# Nanobody edits against a Eubacteriales nucleotidyltransferase domain

A phenylalanine stands out at this site on the target, a nucleotidyltransferase domain-containing protein from Eubacteriales. Several side chains from the nanobody's CDR3 gather around its ring, while the same loop pairs with a target strand and reaches a helix and a cluster of aspartates. All structures and binding effects here are computed, not measured.

Target sequence: MNVNSFNKEIDYIKKQLIEKFNPKEIILFGSVAKGIFREDSDIDLCIIKDTMNKRELLTNIYVNIESNIPFDLVLYTNEEWNNCINDKSSFAYSIINTGVKIYG

Starting nanobody: EVQLVESGGGLVQPGGSLRLSCAASGFTFSSYEMSWVRQAPGKGLEWIGRIDSGGSTHYNPSLKSLVTISRDNSKNTLYLQMNSLRAEDTATYYCAKPIEPGMVTISRNFKFLYWGQGTTVTVSS

Structure prediction before any mutation:
Amino acid sequence: MNVNSFNKEIDYIKKQLIEKFNPKEIILFGSVAKGIFREDSDIDLCIIKDTMNKRELLTNIYVNIESNIPFDLVLYTNEEWNNCINDKSSFAYSIINTGVKIYG
Amino acid sequence: EVQLVESGGGLVQPGGSLRLSCAASGFTFSSYEMSWVRQAPGKGLEWIGRIDSGGSTHYNPSLKSLVTISRDNSKNTLYLQMNSLRAEDTATYYCAKPIEPGMVTISRNFKFLYWGQGTTVTVSS
């Protein structure tokens, strides 16, 4: 796989996410965001969207988004995200400082 | 330092039962959902189930009748009870926690979890 294949697939996932779920933000993170492309690489996506049931929303996203490349999801509500990105020890801090915002 | 140490594995005959333990330290155990995952020799990872901080459990539908997850927050210990064991239950069993409390993720290789070293269960005559 090459950069163009990953970029096309990321755009395809992004368009579906926006259309079906209207998230506040989407951030690409992990090895692909760092430009490291391996045969077994996943697309790692952080979704910011308010919900009363995070597990239910994330499951619905995962089953309704089509992709030819495996993707992994992490979900934060807006309040959680804003609180966590100020804590240098949090996973969210790592995402915002090493990832690429692709929507929002 | 976060540590998860699994124990209770070993050799057991088909039809037998076994209880695995996971001793947790270095974090506020009672605040985290905890999970069990296993890996059979030469196979991929298989999610067994999770128990939330309030004690509610959720299981892999294919394993639901064979396993029970429980926790004792006063002992910082997670348990996996397995019954009616079969040869296909031979695996290394891991306990895992999310990186942060309340974190919700979906990943095909469970990479957003902190893992223990595992304990090996062998089901054989």

Numbering is sequential along each chain and follows no antibody scheme. Each step edits the incumbent, the best binder so far, and is compared with it.

## CDR3 and the hydrophobic surface

Ile99Leu changes a residue resting against target Phe91. The predicted effect is stronger binding, and the variant becomes the incumbent. Leucine touches the same ring, so the contacts do not explain the gain, though its different branching may fit more comfortably.

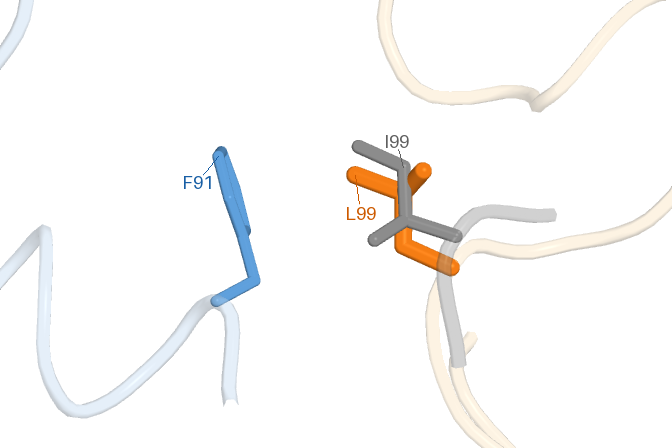
Ile99Leu beside target Phe91, with the old side chain gray, the new one orange and the target blue. Each close-up shows one of several predicted models, with close polar atoms joined by dashes; only those that persist from model to model count as bonds in the text.

Ile106Pro replaces a residue that touches target Leu58 and Tyr62 and shares a backbone hydrogen bond with Leu73. The change decreases predicted affinity and is dropped. Proline keeps the side-chain contacts but loses that bond, and binder Val104 loses its bond to target Leu75. Lacking an amide hydrogen, proline probably disrupts the strand pairing.

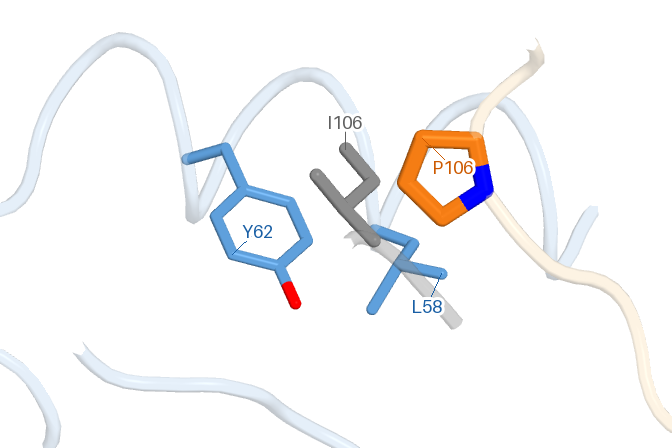
Ile106Pro with target Leu58 and Tyr62, the old binder laid onto the new pose.

Phe112Leu removes a ring lying against target Phe29, Asp72, Val74 and Phe91. Applied to this binder, it is predicted to be detrimental, and the incumbent stays. The variant cannot be placed reliably, so poorer filling of this patch is only a possible cause.

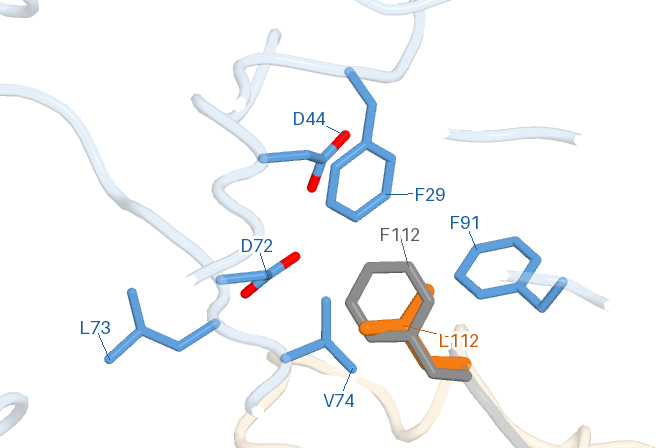
Phe112Leu among target Phe29, Asp72, Val74 and Phe91.

Met103Ile alters a side chain touching target Val74 and Phe91. Should it be made, recognition is expected to continue essentially unaltered, so methionine stays. Isoleucine trades target Phe91 for Tyr76, and gains and losses elsewhere in the loop may cancel.

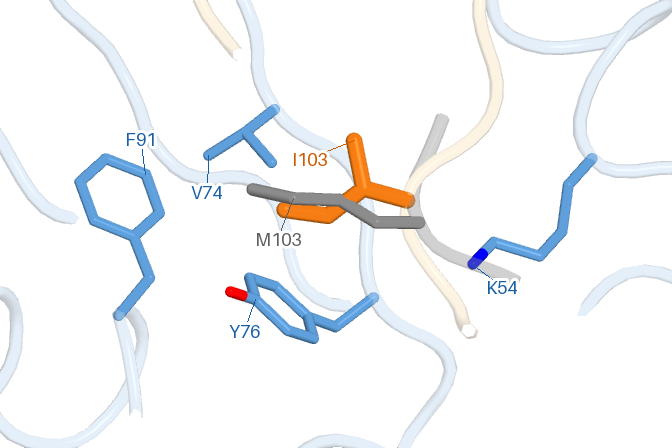
Met103Ile near target Val74, Tyr76 and Phe91.

The next step is Glu100Ile + Ile106Leu + Ser107Lys. Binder Glu100 hydrogen-bonds to target Tyr76 and the Phe91 backbone, Ile106 meets target Leu58 and Tyr62, and Ser107 touches target Asp72. Binding is predicted to get much weaker, and the set is discarded. No dependable pose emerges. Isoleucine cannot make glutamate's side-chain hydrogen bonds, but the blame cannot be assigned to one edit.

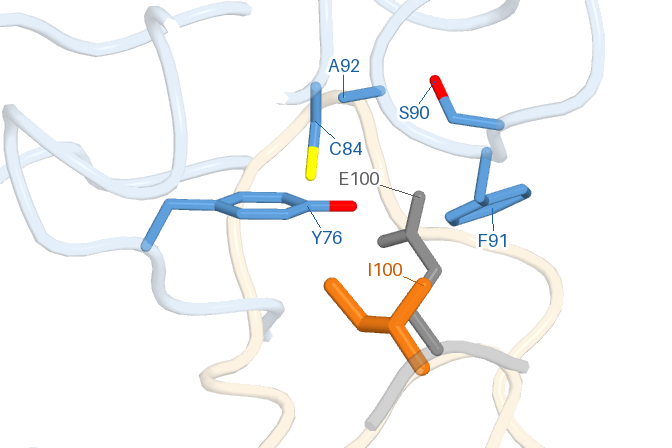
Glu100Ile near target Tyr76 and Phe91, the variant laid onto the earlier design's pose.

## CDR1 and the helix arginine

Glu33Gln neutralizes the binder's salt-bridge partner for target Arg55. The change lowers computed affinity and is not kept. Glutamine only grazes the arginine despite its similar size, suggesting that charge holds this contact together.

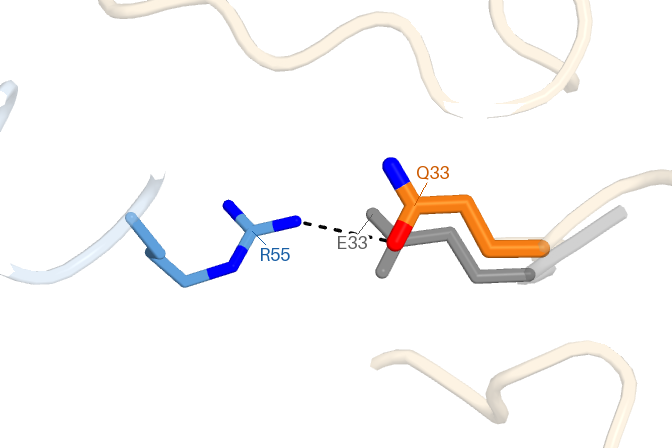
Glu33Gln beside target Arg55.

## The Phe91 loop and the Val74 strand

Glu100Asp + Thr105Val + Phe112Pro shortens the acid bonded to target Tyr76, removes a hydroxyl beside target Val74 and replaces the ring against target Phe29 and Phe91. The combination is predicted to be neutral, leaving the incumbent in place. Asp100 adds contacts with target Cys84 and Ala92, Val105 still touches target Val74, and Pro112 loses target Phe29 and Asp72. Opposing effects may be cancelling.

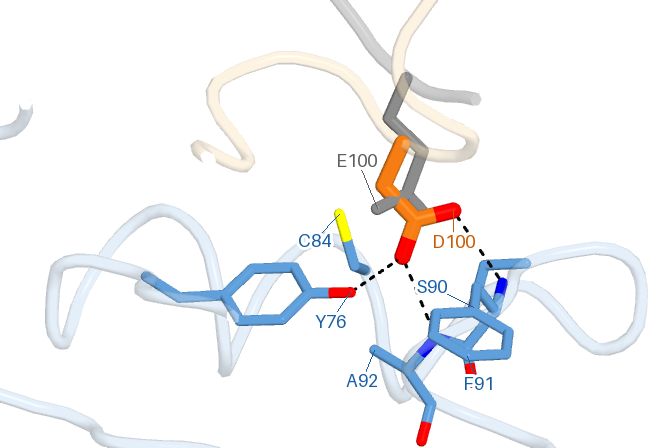
Glu100Asp with target Tyr76, Cys84, Phe91 and Ala92.

Glu100Asp now comes alone, where glutamate touches target Tyr76, Ser90 and Phe91. With this edit, modelled recognition improves greatly, giving a new incumbent. Aspartate keeps those contacts, meets target Cys84 and hydrogen-bonds to the backbone of both Phe91 and Ala92. The shorter acid probably sits better against the loop's amide groups. By inference, the other two edits in the previous step together offset this gain.

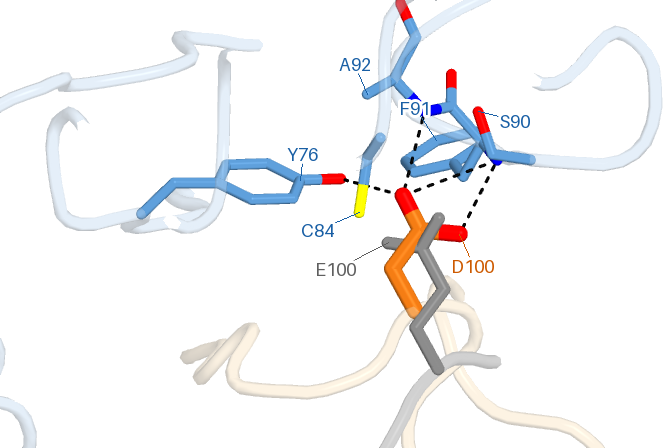
Glu100Asp beside target Tyr76, Cys84, Ser90, Phe91 and Ala92.

Phe112Ala trims a side chain that now touches target Phe29, Asp44, Asp72, Val74 and Phe91. The expected effect is far weaker binding, so the edit is dropped. Alanine merely brushes target Val74, and binder Val104 loses its backbone bond to target Leu75. The vacated space may unsettle the wider loop.

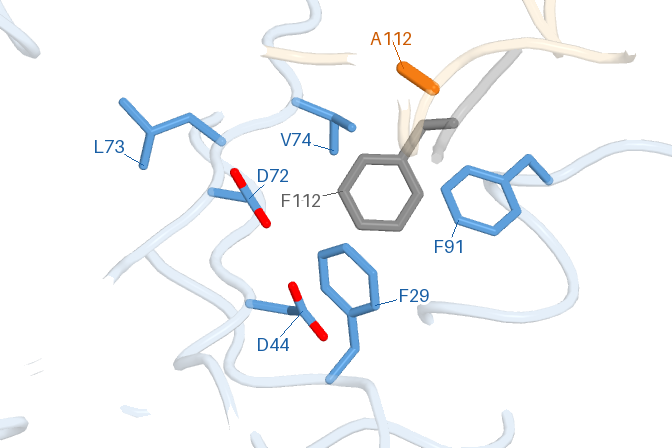
Phe112Ala among target Phe29, Asp44, Asp72, Val74 and Phe91.

Thr105Tyr enlarges a residue that touches target Val74 and hydrogen-bonds to Arg55 and the Leu73 backbone. Predicted affinity decreases, and the incumbent holds. Tyrosine retains the contacts with target Val74 and Arg55 but loses the Leu73 bond. A compact, beta-branched residue may better suit this strand-like stretch.

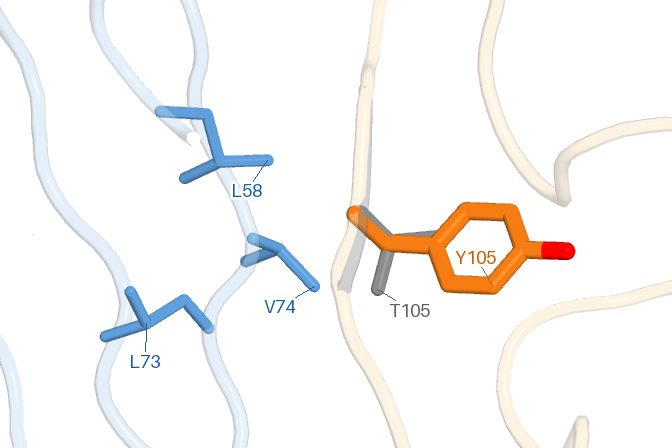
Thr105Tyr near target Leu58, Leu73 and Val74.

## CDR2 and the helix face

Ser53Thr + His58Asp + Ile106Phe changes two CDR2 residues with no lasting target contact, plus the isoleucine against target Leu58 and Tyr62. The set is predicted to be neutral for binding and is not adopted. Both CDR2 positions remain unengaged, while Phe106 keeps target Tyr62 but loses Leu58 and the Leu73 bond. A new hydrogen bond from binder Asn109 to target Asp72 may compensate.

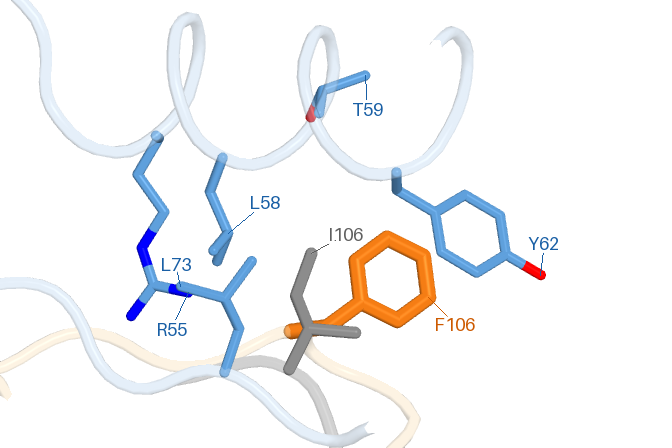
Ile106Phe with target Leu58, Tyr62 and Leu73.

In Arg50Leu + Thr105Val + Phe112Leu, the outgoing arginine presses against the like-charged target Arg55, the threonine lies on target Val74, and the phenylalanine spans the target's Phe29 and Phe91 patch. Should all three be made, recognition is expected to improve, and this variant becomes the incumbent. Binder Leu50 and His58 now touch target Arg55, Val105 stays on target Val74, and Leu112 keeps only the two target phenylalanines. Relief of charge repulsion is plausible, especially as Phe112Leu alone fares worse in an earlier background, but no variant isolates Arg50Leu.

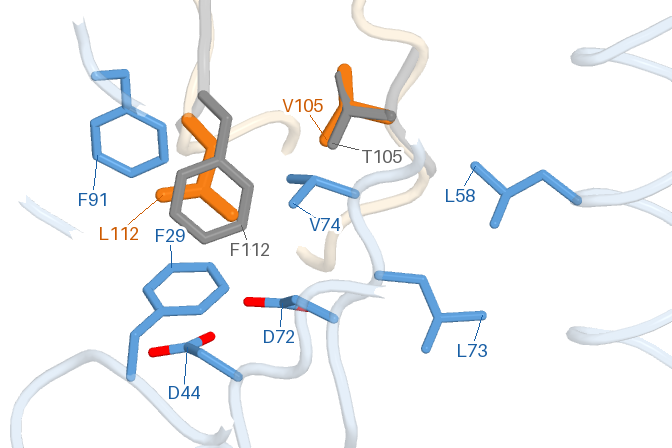
Phe112Leu and Thr105Val with target Phe29, Leu73, Val74 and Phe91.

Val104Leu lengthens a residue nestled against target Lys54, Arg55 and Leu58 and backbone-bonded to Leu75. Modelled binding becomes much weaker, so valine stays. Leucine keeps the backbone bond but loses target Leu58, and binder Val105 loses its bond to target Arg55. The space may be too tight for a larger side chain.

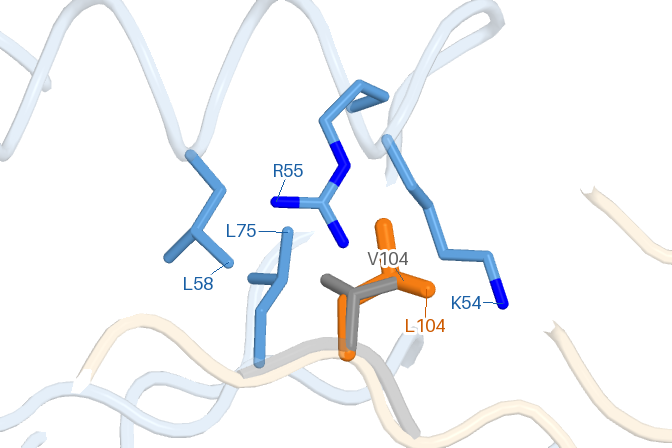
Val104Leu among target Lys54, Arg55, Leu58 and Leu75.

Glu33Asp shortens the acid paired with target Arg55. The change sharply decreases predicted affinity and is discarded. The salt bridge survives and new contacts form, but binder Asp100 no longer rests against target Tyr76 and Cys84. Reaching the arginine with a shorter arm may tilt the whole nanobody.

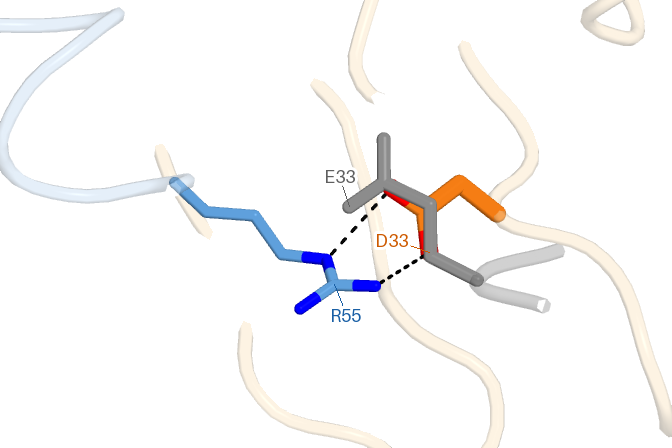
Glu33Asp beside target Arg55.

His58Asp places an acid where histidine now touches target Arg55. Applied to this binder, it is predicted to be neutral, and histidine remains. Aspartate finds no stable partner, suggesting that this peripheral contact contributes little.

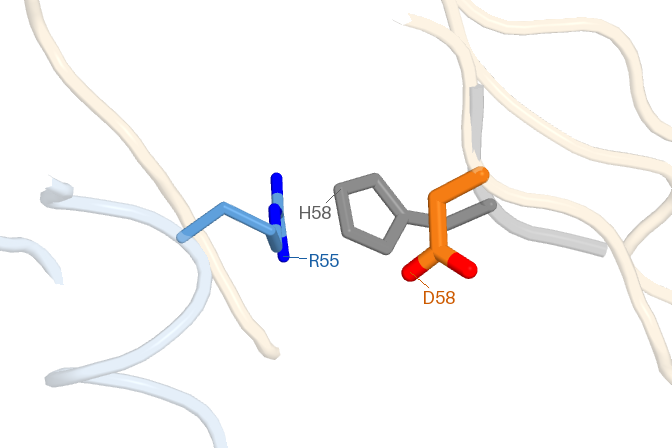
His58Asp near target Arg55.

## CDR3 around Lys54 and Tyr76 of the target

Gly102Asn adds a side chain where the binder's backbone hydrogen-bonds to target Lys54. With it, recognition is expected to deteriorate, so glycine stays. Asparagine keeps the bond and touches target Glu80, while binder Lys111 loses some contact with target Asp72. These shifts explain little, and the loop may simply need glycine's conformational freedom.

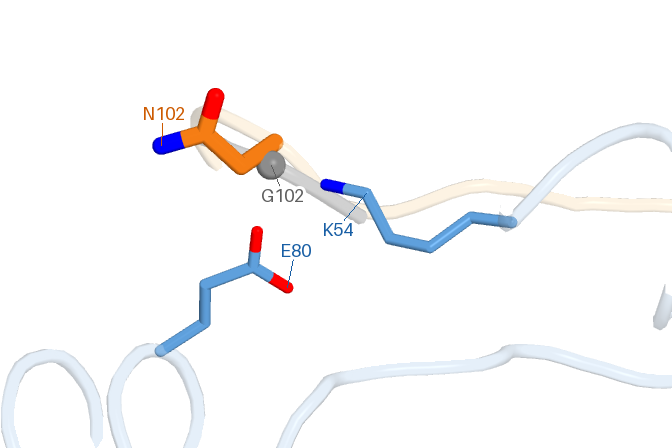
Gly102Asn with target Lys54 and Glu80.

Asp100Phe puts a ring in place of the acid bonded to target Tyr76, Phe91 and Ala92. The predicted effect is far weaker binding, and the edit is dropped. No trustworthy pose results, but phenylalanine cannot supply those hydrogen bonds and is probably too bulky.

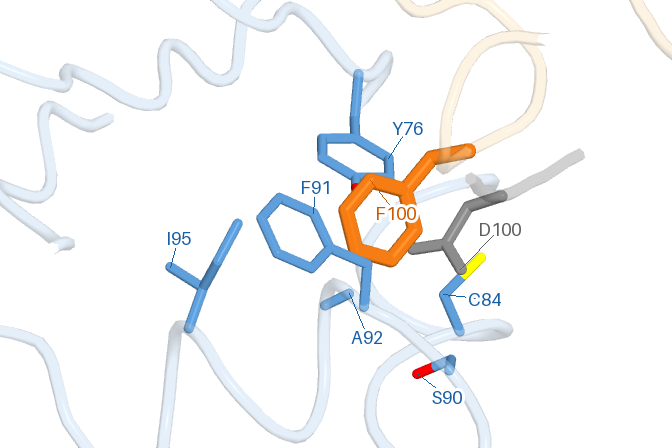
Asp100Phe near target Tyr76, Phe91 and Ala92, the variant laid onto the earlier design's pose.

Leu50Glu + Met103Trp + Arg108Met changes the leucine on target Arg55, the methionine on target Val74, Tyr76 and Phe91, and the arginine salt-bridged to target Asp42. Together they greatly reduce computed affinity, and the incumbent stands. Glu50 gains a salt bridge to target Arg55 and Trp103 a hydrogen bond to target Tyr76. However, Met108 leaves target Asp42 for Tyr62, and binder Val104 loses its bond to target Leu75. The losses seem to outweigh the gains, though the edits cannot be judged separately.

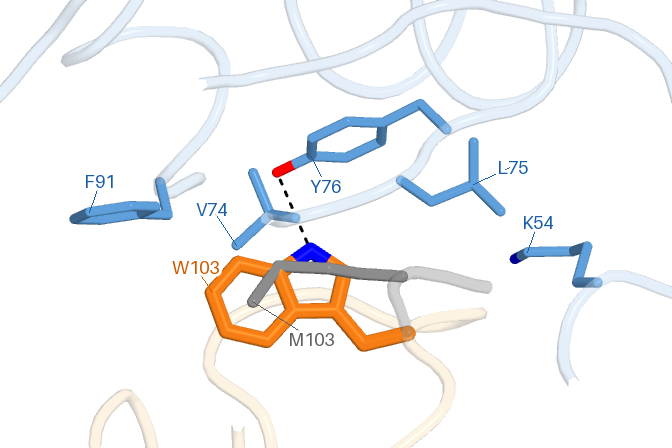
Met103Trp with target Val74, Leu75, Tyr76 and Phe91.

## The whole interface

The best design carries Arg50Leu + Ile99Leu + Glu100Asp + Thr105Val + Phe112Leu. It is predicted to bind far better than the start, with a confidently modelled interface.

Final nanobody: EVQLVESGGGLVQPGGSLRLSCAASGFTFSSYEMSWVRQAPGKGLEWIGLIDSGGSTHYNPSLKSLVTISRDNSKNTLYLQMNSLRAEDTATYYCAKPLDPGMVVISRNFKLLYWGQGTTVTVSS

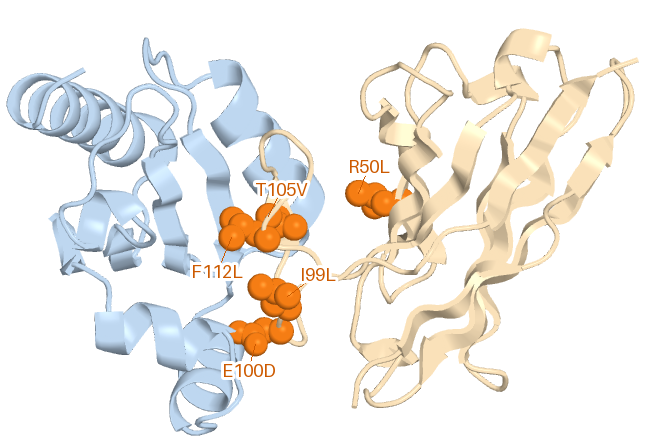
The final complex, with the target pale blue, the binder pale orange and side chains that differ from the start as orange spheres.

The predictions favor an interface carried mainly by CDR3. The clearest preference is aspartate at binder position 100, bonded to target Tyr76 and the backbone of Phe91 and Ala92. Around it, they favor leucine at 99, glycine at 102 and methionine or isoleucine at 103. Binder Val104 and Ile106 pair with the target strand, with a compact valine or threonine between them. Position 112 appears to want a sizeable hydrophobic side chain, although leucine comes out ahead only alongside other edits.

Charge preferences are local. Target Arg55 is best met by glutamate at binder position 33, with leucine at 50 in the best combination, while binder Arg108 and Lys111 face the target's aspartates. The predictions argue against shortening or neutralizing Glu33, hydrophobic residues at 100, extra bulk at 102, 104 or 105, proline at 106 and alanine at 112.